Scientist: The target is a bacterial DUF4262 domain-containing protein: MATLLEDIQTHTQWIVDAFKADNLQLDYTIYSFIQIDRFFEMHSSKGHAVKHGRLEENLGPVLFSIGAYVGETLIRCLPGAVWETDDNDPHGEITIAVVLIDGTRIWPVQRVMKRFSNGSDDSLYPYGYELTKELSGEPFESSFWEVISAPKEEGRKYWWKFW

The starting binder is a nanobody: QVQLVESGGALVQPGGSLRLSCAASGFTSSINVMRWYRQAPGKEREWVAGIVTSNGYTSYEDSVKGRFTISRDDARNTVYLQMNSLKPEDTAVYYCAALLGRGGAVRKSSDYWGQGTQVTVSS

Predicted complex (target, then binder):
């Protein structure tokens, strides 16, 4: 049985590749969370998967994979941050956490679930920006709301391959 | 047996200085982060400072920035907190804590704590 840490590595790589196939670039930067917010605008509405969209089937695994990517990106951006997992927790996939240098815990899968359920008010880019702005010193992307609302083609007609 | 032992707490006058030490022993896995916390009577325990062992990155709570310095001696597996310009509001029991980073795996309840050392800043 794979550990949660092994699943995090596998699913992070999987979602990066899957998004690339949809022309959404995930490069392990906070800025790339804009691509995730665009994805949710295209494939979800008010806590429901868009018909024939990428979230209609395999919702749980896709949300976990996005959560794993979000957590991994935060670990790369925040010195001292690490994954915390419990392979004995029956809800362990939901409770994977990032522990920050000051001991604060973040639950990225739960944050991604909030993005799906609540929509753009819980967007991931503003969240990641607030966590990292003092280290990066970069300004908030002022075109964020325009970028995620831009018209796009519906999702692709073929399915992502899961393994 | 995993142990963290703090030392160096004392009574000191306002404006004084004090250096706390935290000796770590019995750890078979790499320590990822060493932290100092403090708890004043009747208050919640609060984070003071942290250091990442792999690269020496440090971070501080706002009220101690510029006055406190966290550092580590890798050879002695010991973490220090140099406290300068001490104020009465710095009076607390100071705790050292460690977070292990074994291959990226940190189990729930993985924070290790010392027993604390008392710092009292009083005229």
């Amino acid at each position: 049985m794979a550990t949660l840490l092994e699943d995090i590595q596998t699913h992070t790589q999987w979602i990066v590749d899957a998004f690339k196939a949809d022309n959404l670039q995930l490069d392990y930067t906070i800025y790339s969370f804009i691509q995730i917010d665009r994805f949710f605008e295209m494939h979800s509405s008010k806590g429901h998967a868009v018909k024939h969209g990428r979230l209609e089937e395999n919702l749980g695994p896709v949300l976990f994979s996005i959560g794993a990517y979000v957590g991994e990106t935060l670990i790369r951006c925040l010195p001292g941050a690490v994954w915390e997992t419990d392979d004995n927790d029956p809800h362990g996939e939901i409770t994977i956490a990032v522990v920050l240098i000051d001991g604060t815990r973040i639950w990225p899968v739960q944050r991604v679930m909030k993005r799906f359920s609540n929509g753009s008010d819980d967007s991931l880019y503003p969240y990641g920006y607030e966590l990292t702005k003092e280290l990066s010193g970069e300004p908030f992307e002022s075109s964020f709301w325009e970028v995620i609302s831009a018209p796009k083609e519906e999702g692709r007609k073929y399915w992502w391959k899961f393994w | 047996q995993v142990q963290l032992v703090e030392s160096g707490g004392a009574l000191v006058q306002p404006g004084g200085s004090l250096r706390l030490s935290c000796a770590a022993s019995g750890f078979t896995s790499s320590i990822n982060v060493m932290r100092w916390y403090r708890q004043a009577p009747g208050k919640e325990r609060e984070w003071v400072a942290g250091i990442v062992t792999s690269n020496g990155y440090t971070s501080y709570e706002d009220s101690v920035k510029g006055r406190f310095t966290i550092s580590r001696d890798d050879a002695r597996n010991t973490v220090y907190l140099q406290m300068n310009s001490l104020k009465p509001e710095d009076t607390a029991v100071y705790y050292c804590a460690a977070l292990l980073g074994r291959g990226g795996a940190v189990r729930k309840s993985s924070d290790y704590w010392g027993q604390g050392t008392q710092v009292t800043v009083s005229s």

How does it sit?

Colleague: Every structure and outcome here is computed, not measured in an assay. With each chain numbered sequentially, the binder's CDR1, CDR2 and nearby framework cover the target loops around Gly80 and Asp102. CDR3 follows the target strand from Val82 to Thr85 and reaches the target's helical Leu5.

Scientist: The first trial is Ala105Ile + Val106Ile. What happens?

Colleague: In CDR3, Ala105 touches target Leu5, while Val106 lies against target Val82 and Glu84 and pairs backbones with Thr85. The modelled interaction gets weaker. No reliable pose emerges, though the larger branched side chains may fit poorly beside the strand.

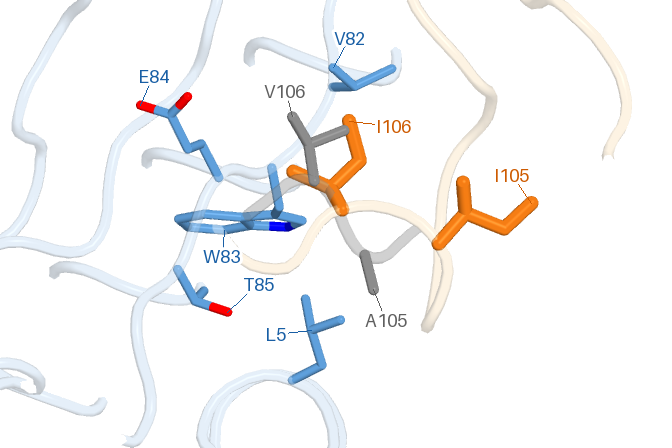
Ala105Ile + Val106Ile near target Leu5, Val82 and Glu84, with old side chains gray, new ones orange and target residues blue. In every panel, a dashed line is a polar contact in that particular model; some don't hold up in repeat predictions, and the text doesn't count them.

Scientist: What about Asn32Asp + Arg35Gly?

Colleague: In CDR1, Asn32 grazes target Gly80 and Val82, and Arg35 rests against target Asp102. This variant is expected to be a weaker binder. Its placement is uncertain, but removing a positive charge and adding a negative one probably suits that acidic loop poorly.

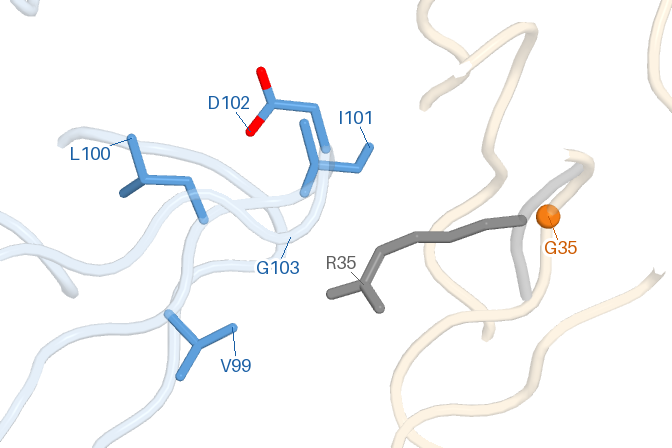
Arg35Gly overlaid on the parent pose, near target Ile101 and Asp102.

Scientist: And Val33His + Arg35His?

Colleague: Binder Val33 sits against target Gly80, and Arg35 against target Asp102. The modelled interaction gets much weaker, with no dependable pose. Histidine may be too bulky for the first site, and too short and weakly charged for the second.

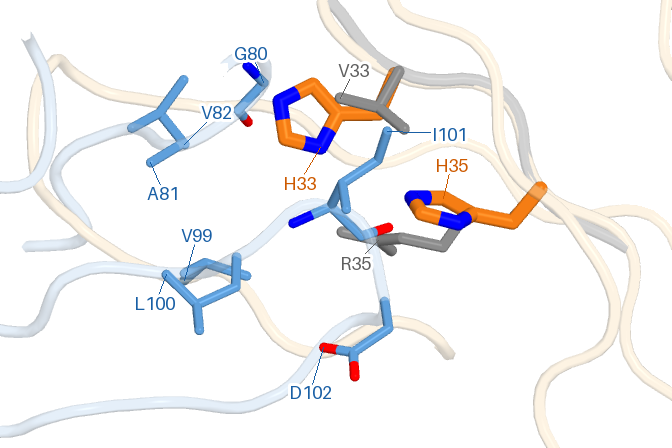
Val33His + Arg35His overlaid on the parent pose, near target Gly80 and Asp102.

Scientist: How does Gly101Ala + Gly104Arg fare?

Colleague: In CDR3, Gly101 has no consistent target contact, and Gly104 only brushes target Leu5 and Trp83. The result is expected to be a much stronger binder and becomes the parent sequence. Arg104 forms a salt bridge with Glu72 on a target helix and pairs backbones with target Trp83. Binder Ala101 still makes no lasting contact, so arginine is the likelier contributor, though neither substitution is tested alone.

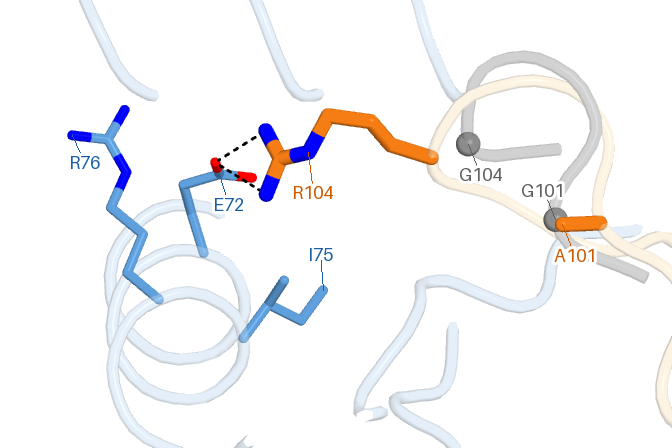
Gly101Ala + Gly104Arg, with target Glu72, Ile75 and Arg76.

Scientist: What does Tyr57Met + Arg104Trp do?

Colleague: Tyr57 in CDR2 covers target Pro79, Ile101 and Leu135, while Arg104 pairs with target Glu72 and Trp83. The modelled interaction gets far weaker, and the binder cannot be placed reliably. Tryptophan cannot form the salt bridge, and methionine may cover the nonpolar patch less well than a ring.

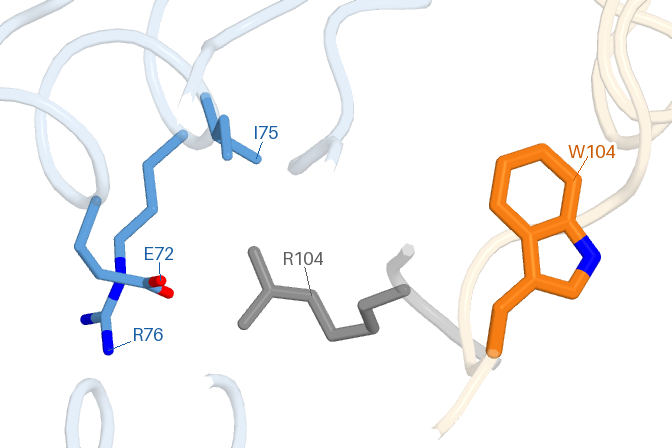
Arg104Trp overlaid on the parent pose, near target Glu72 and Ile75.

Scientist: And Ala105Phe + Ser109Gly?

Colleague: Binder Ala105 now touches target Leu5 and Trp83, and Ser109 skims target Glu84. The modelled interaction gets stronger, making this the parent sequence. Phe105 meets the same partners, plausibly burying more hydrophobic surface, though Gly109, still skimming Glu84, could help the loop bend. Binder Asp111 also ends up near the like charge of target Glu84.

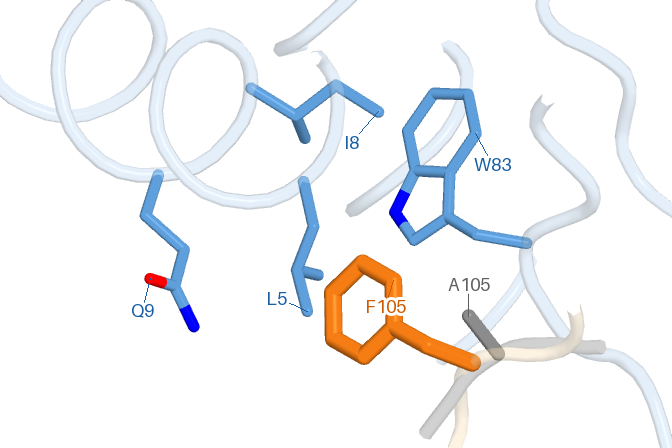
Ala105Phe beside target Leu5 and Trp83.

Scientist: What comes of Gly50Arg + Asp111Glu?

Colleague: Gly50 in CDR2 scarcely reaches target Ile101. Asp111, besides lying near target Glu84, forms a salt bridge with target Arg105. This is expected to be a much weaker binder. No trustworthy pose shows why, but arginine may not fit where glycine does.

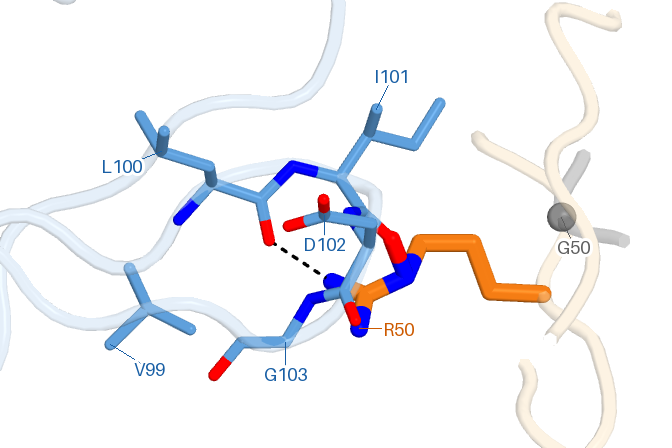
Gly50Arg near target Ile101 and Asp102.

Scientist: How about Val33Asp + Phe105Asp?

Colleague: Val33 contacts target Gly80, and Phe105 leans on target Leu5 and Trp83. The modelled interaction becomes far weaker, leaving the pose unresolved. Both substitutions put charge at largely nonpolar contacts, where shedding water is probably costly.

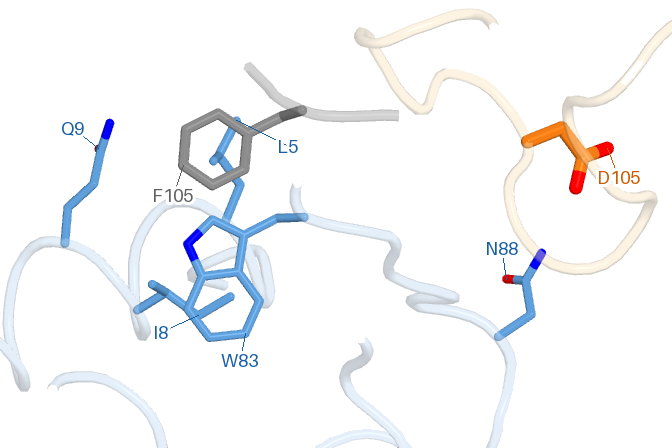
Phe105Asp overlaid on the parent pose, near target Leu5 and Trp83.

Scientist: And Arg35Thr + Tyr57Met?

Colleague: In the parent sequence, Arg35 hydrogen-bonds to the backbone of target Leu100 and Ile101 and lies along Ile101 to Gly103. Tyr57 covers target Pro79, Ile101 and Leu135. A much weaker binder is expected. Thr35 hardly reaches Ile101, Met57 keeps only Pro79, and framework Tyr37 loses its hydrogen bond to the backbone of target Asp102. A new salt bridge from binder Arg107 to target Asp87 apparently cannot offset the looser grip.

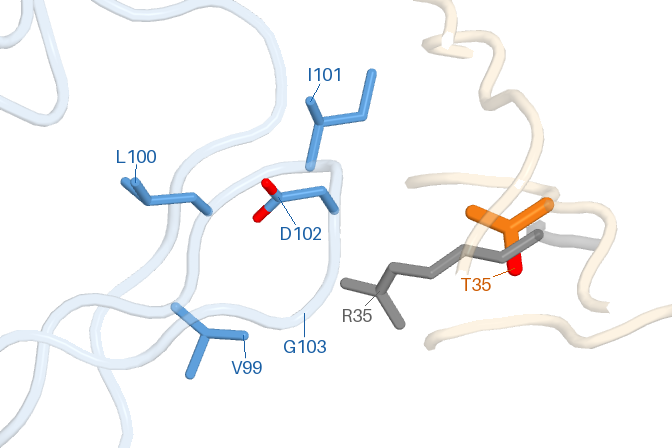
Arg35Thr beside target Leu100, Ile101 and Asp102.

Scientist: What happens with Ser59Lys + Lys108Ala?

Colleague: Ser59 in CDR2 touches target Ile101. Lys108 in CDR3 lies against target Glu84 and Asp86 and pairs backbones with Thr85. The modelled interaction is essentially unchanged, so the parent sequence stays. Lys59 still meets Ile101, and Ala108 loses only Asp86, suggesting that lysine's charge is dispensable at 108, unless the substitutions offset each other.

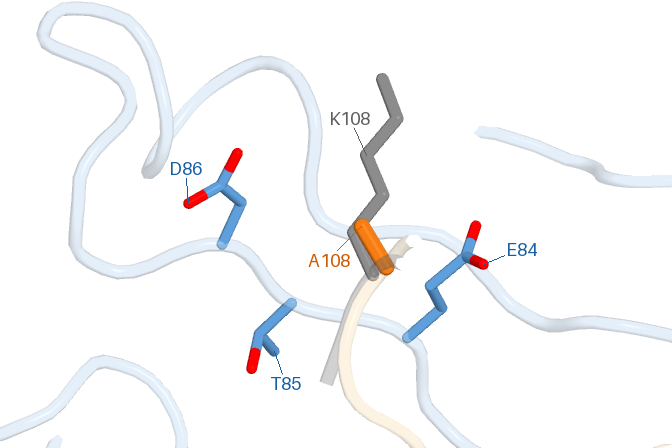
Lys108Ala beside target Glu84, Thr85 and Asp86.

Scientist: And Arg35Ser + Gly50Trp?

Colleague: Arg35 holds the target backbone at Leu100 and Ile101, and Gly50 lightly touches that isoleucine. The modelled interaction gets much weaker, with no settled pose. Serine is probably too short to replace arginine's hydrogen bonds, and tryptophan may crowd the loop.

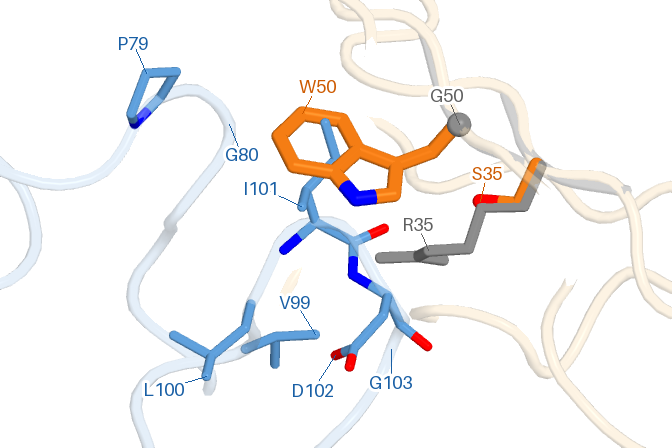
Arg35Ser + Gly50Trp overlaid on the parent pose, near target Ile101 and Asp102.

Scientist: What about Asn32Leu + Phe105Leu?

Colleague: Asn32 now hydrogen-bonds to the backbone of target Gly80, while Phe105 meets target Leu5 and Trp83. The variant is expected to be a far weaker binder. Its geometry is uncertain, but leucine's side chain cannot make asparagine's hydrogen bond and may replace the flat ring poorly.

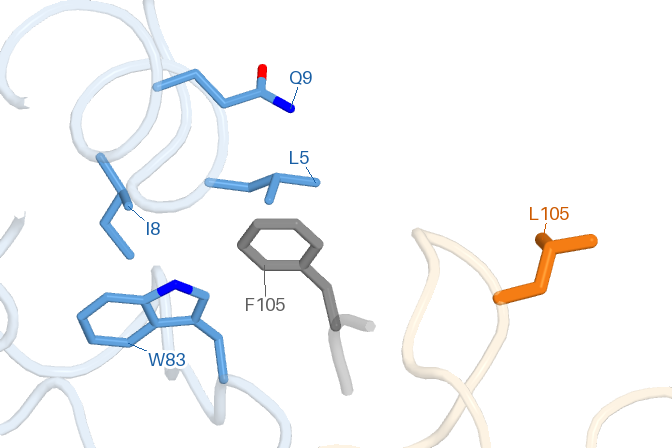
Phe105Leu overlaid on the parent pose, near target Leu5 and Trp83.

Scientist: How does Val52Tyr + Arg104His do?

Colleague: Val52 in CDR2 contacts target Gly80 and Ile101, and Arg104 engages target Glu72, Ile75 and Trp83. The modelled interaction gets much weaker. Tyr52 trades Ile101 for target Pro79. His104 keeps Ile75 and the backbone bond to Trp83 but lacks the salt bridge, which plausibly explains part of the loss.

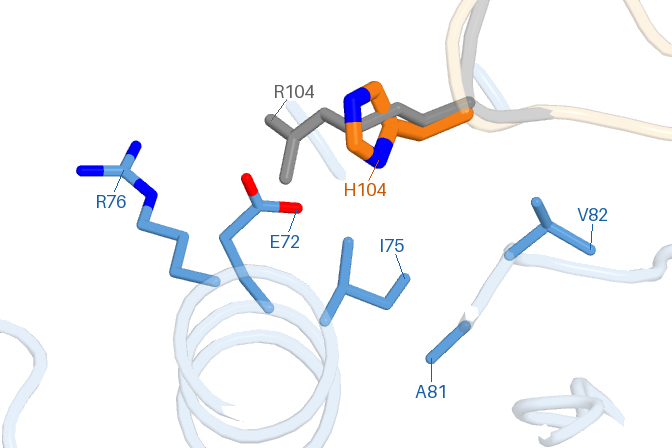
Arg104His near target Glu72 and Ile75.

Scientist: And Val106Gln + Lys108Tyr?

Colleague: Val106 rests on target Val82 and Glu84, pairing backbones with Trp83 and Thr85. Lys108 continues along target Glu84 to Asp86. A much weaker binder is expected. Without a credible pose, I can only infer that polar glutamine or bulky tyrosine disturbs the strand pairing.

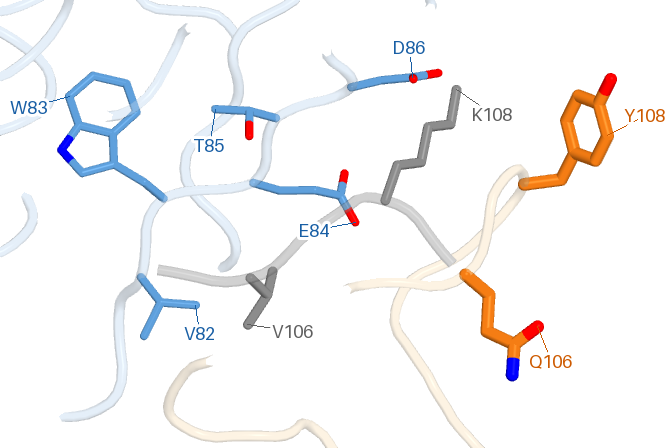
Val106Gln + Lys108Tyr overlaid on the parent pose, along target Val82 to Asp86.

Scientist: What does Phe105Ser + Lys108Ser do?

Colleague: Phe105 covers target Leu5 and Trp83, and Lys108 pairs backbones with target Thr85. The modelled interaction gets weaker. Ser105 only brushes target Leu5 and Thr85 to Asp87, Ser108 loses the backbone bond, and binder Arg104 loses its salt bridge. Removing the ring may let CDR3 slip.

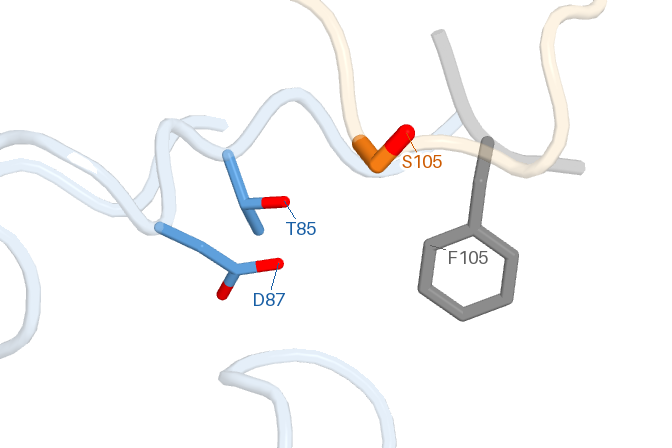
Phe105Ser near target Thr85 and Asp87, with the parent binder overlaid on the new pose.

Scientist: Which design is best overall?

Colleague: The one carrying Gly101Ala + Gly104Arg + Ala105Phe + Ser109Gly: QVQLVESGGALVQPGGSLRLSCAASGFTSSINVMRWYRQAPGKEREWVAGIVTSNGYTSYEDSVKGRFTISRDDARNTVYLQMNSLKPEDTAVYYCAALLARGRFVRKGSDYWGQGTQVTVSS

It is expected to be a much stronger binder than the start, with moderate confidence in its predicted interface.

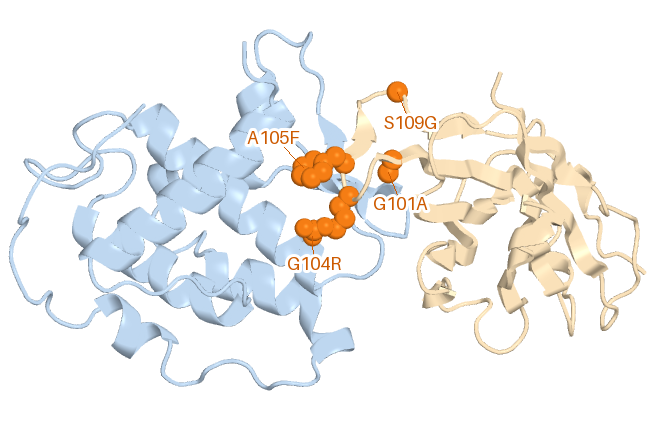
The final complex, with the target pale blue, the binder pale orange and side chains that differ from the start as orange spheres.

Scientist: So what does this target want from a binder?

Colleague: The predictions favor a CDR3 whose backbone pairs with target Trp83 and Thr85. It carries a long, positive Arg104 for target Glu72, an aromatic Phe105 for target Leu5 and Trp83, and a compact, nonpolar Val106 along the strand. On the target loops, they favor hydrogen bonds from binder Asn32, Arg35 and Tyr37, small hydrophobic side chains at binder positions 33 and 52, and Tyr57's ring over the nonpolar patch. Binder positions 59 and 108 tolerate some change.

Because the substitutions come in pairs, each preference is an inference. With that caution, the predictions argue against bulk at binder position 50, acids at 33 and 105, and giving up the arginine at 35 or 104.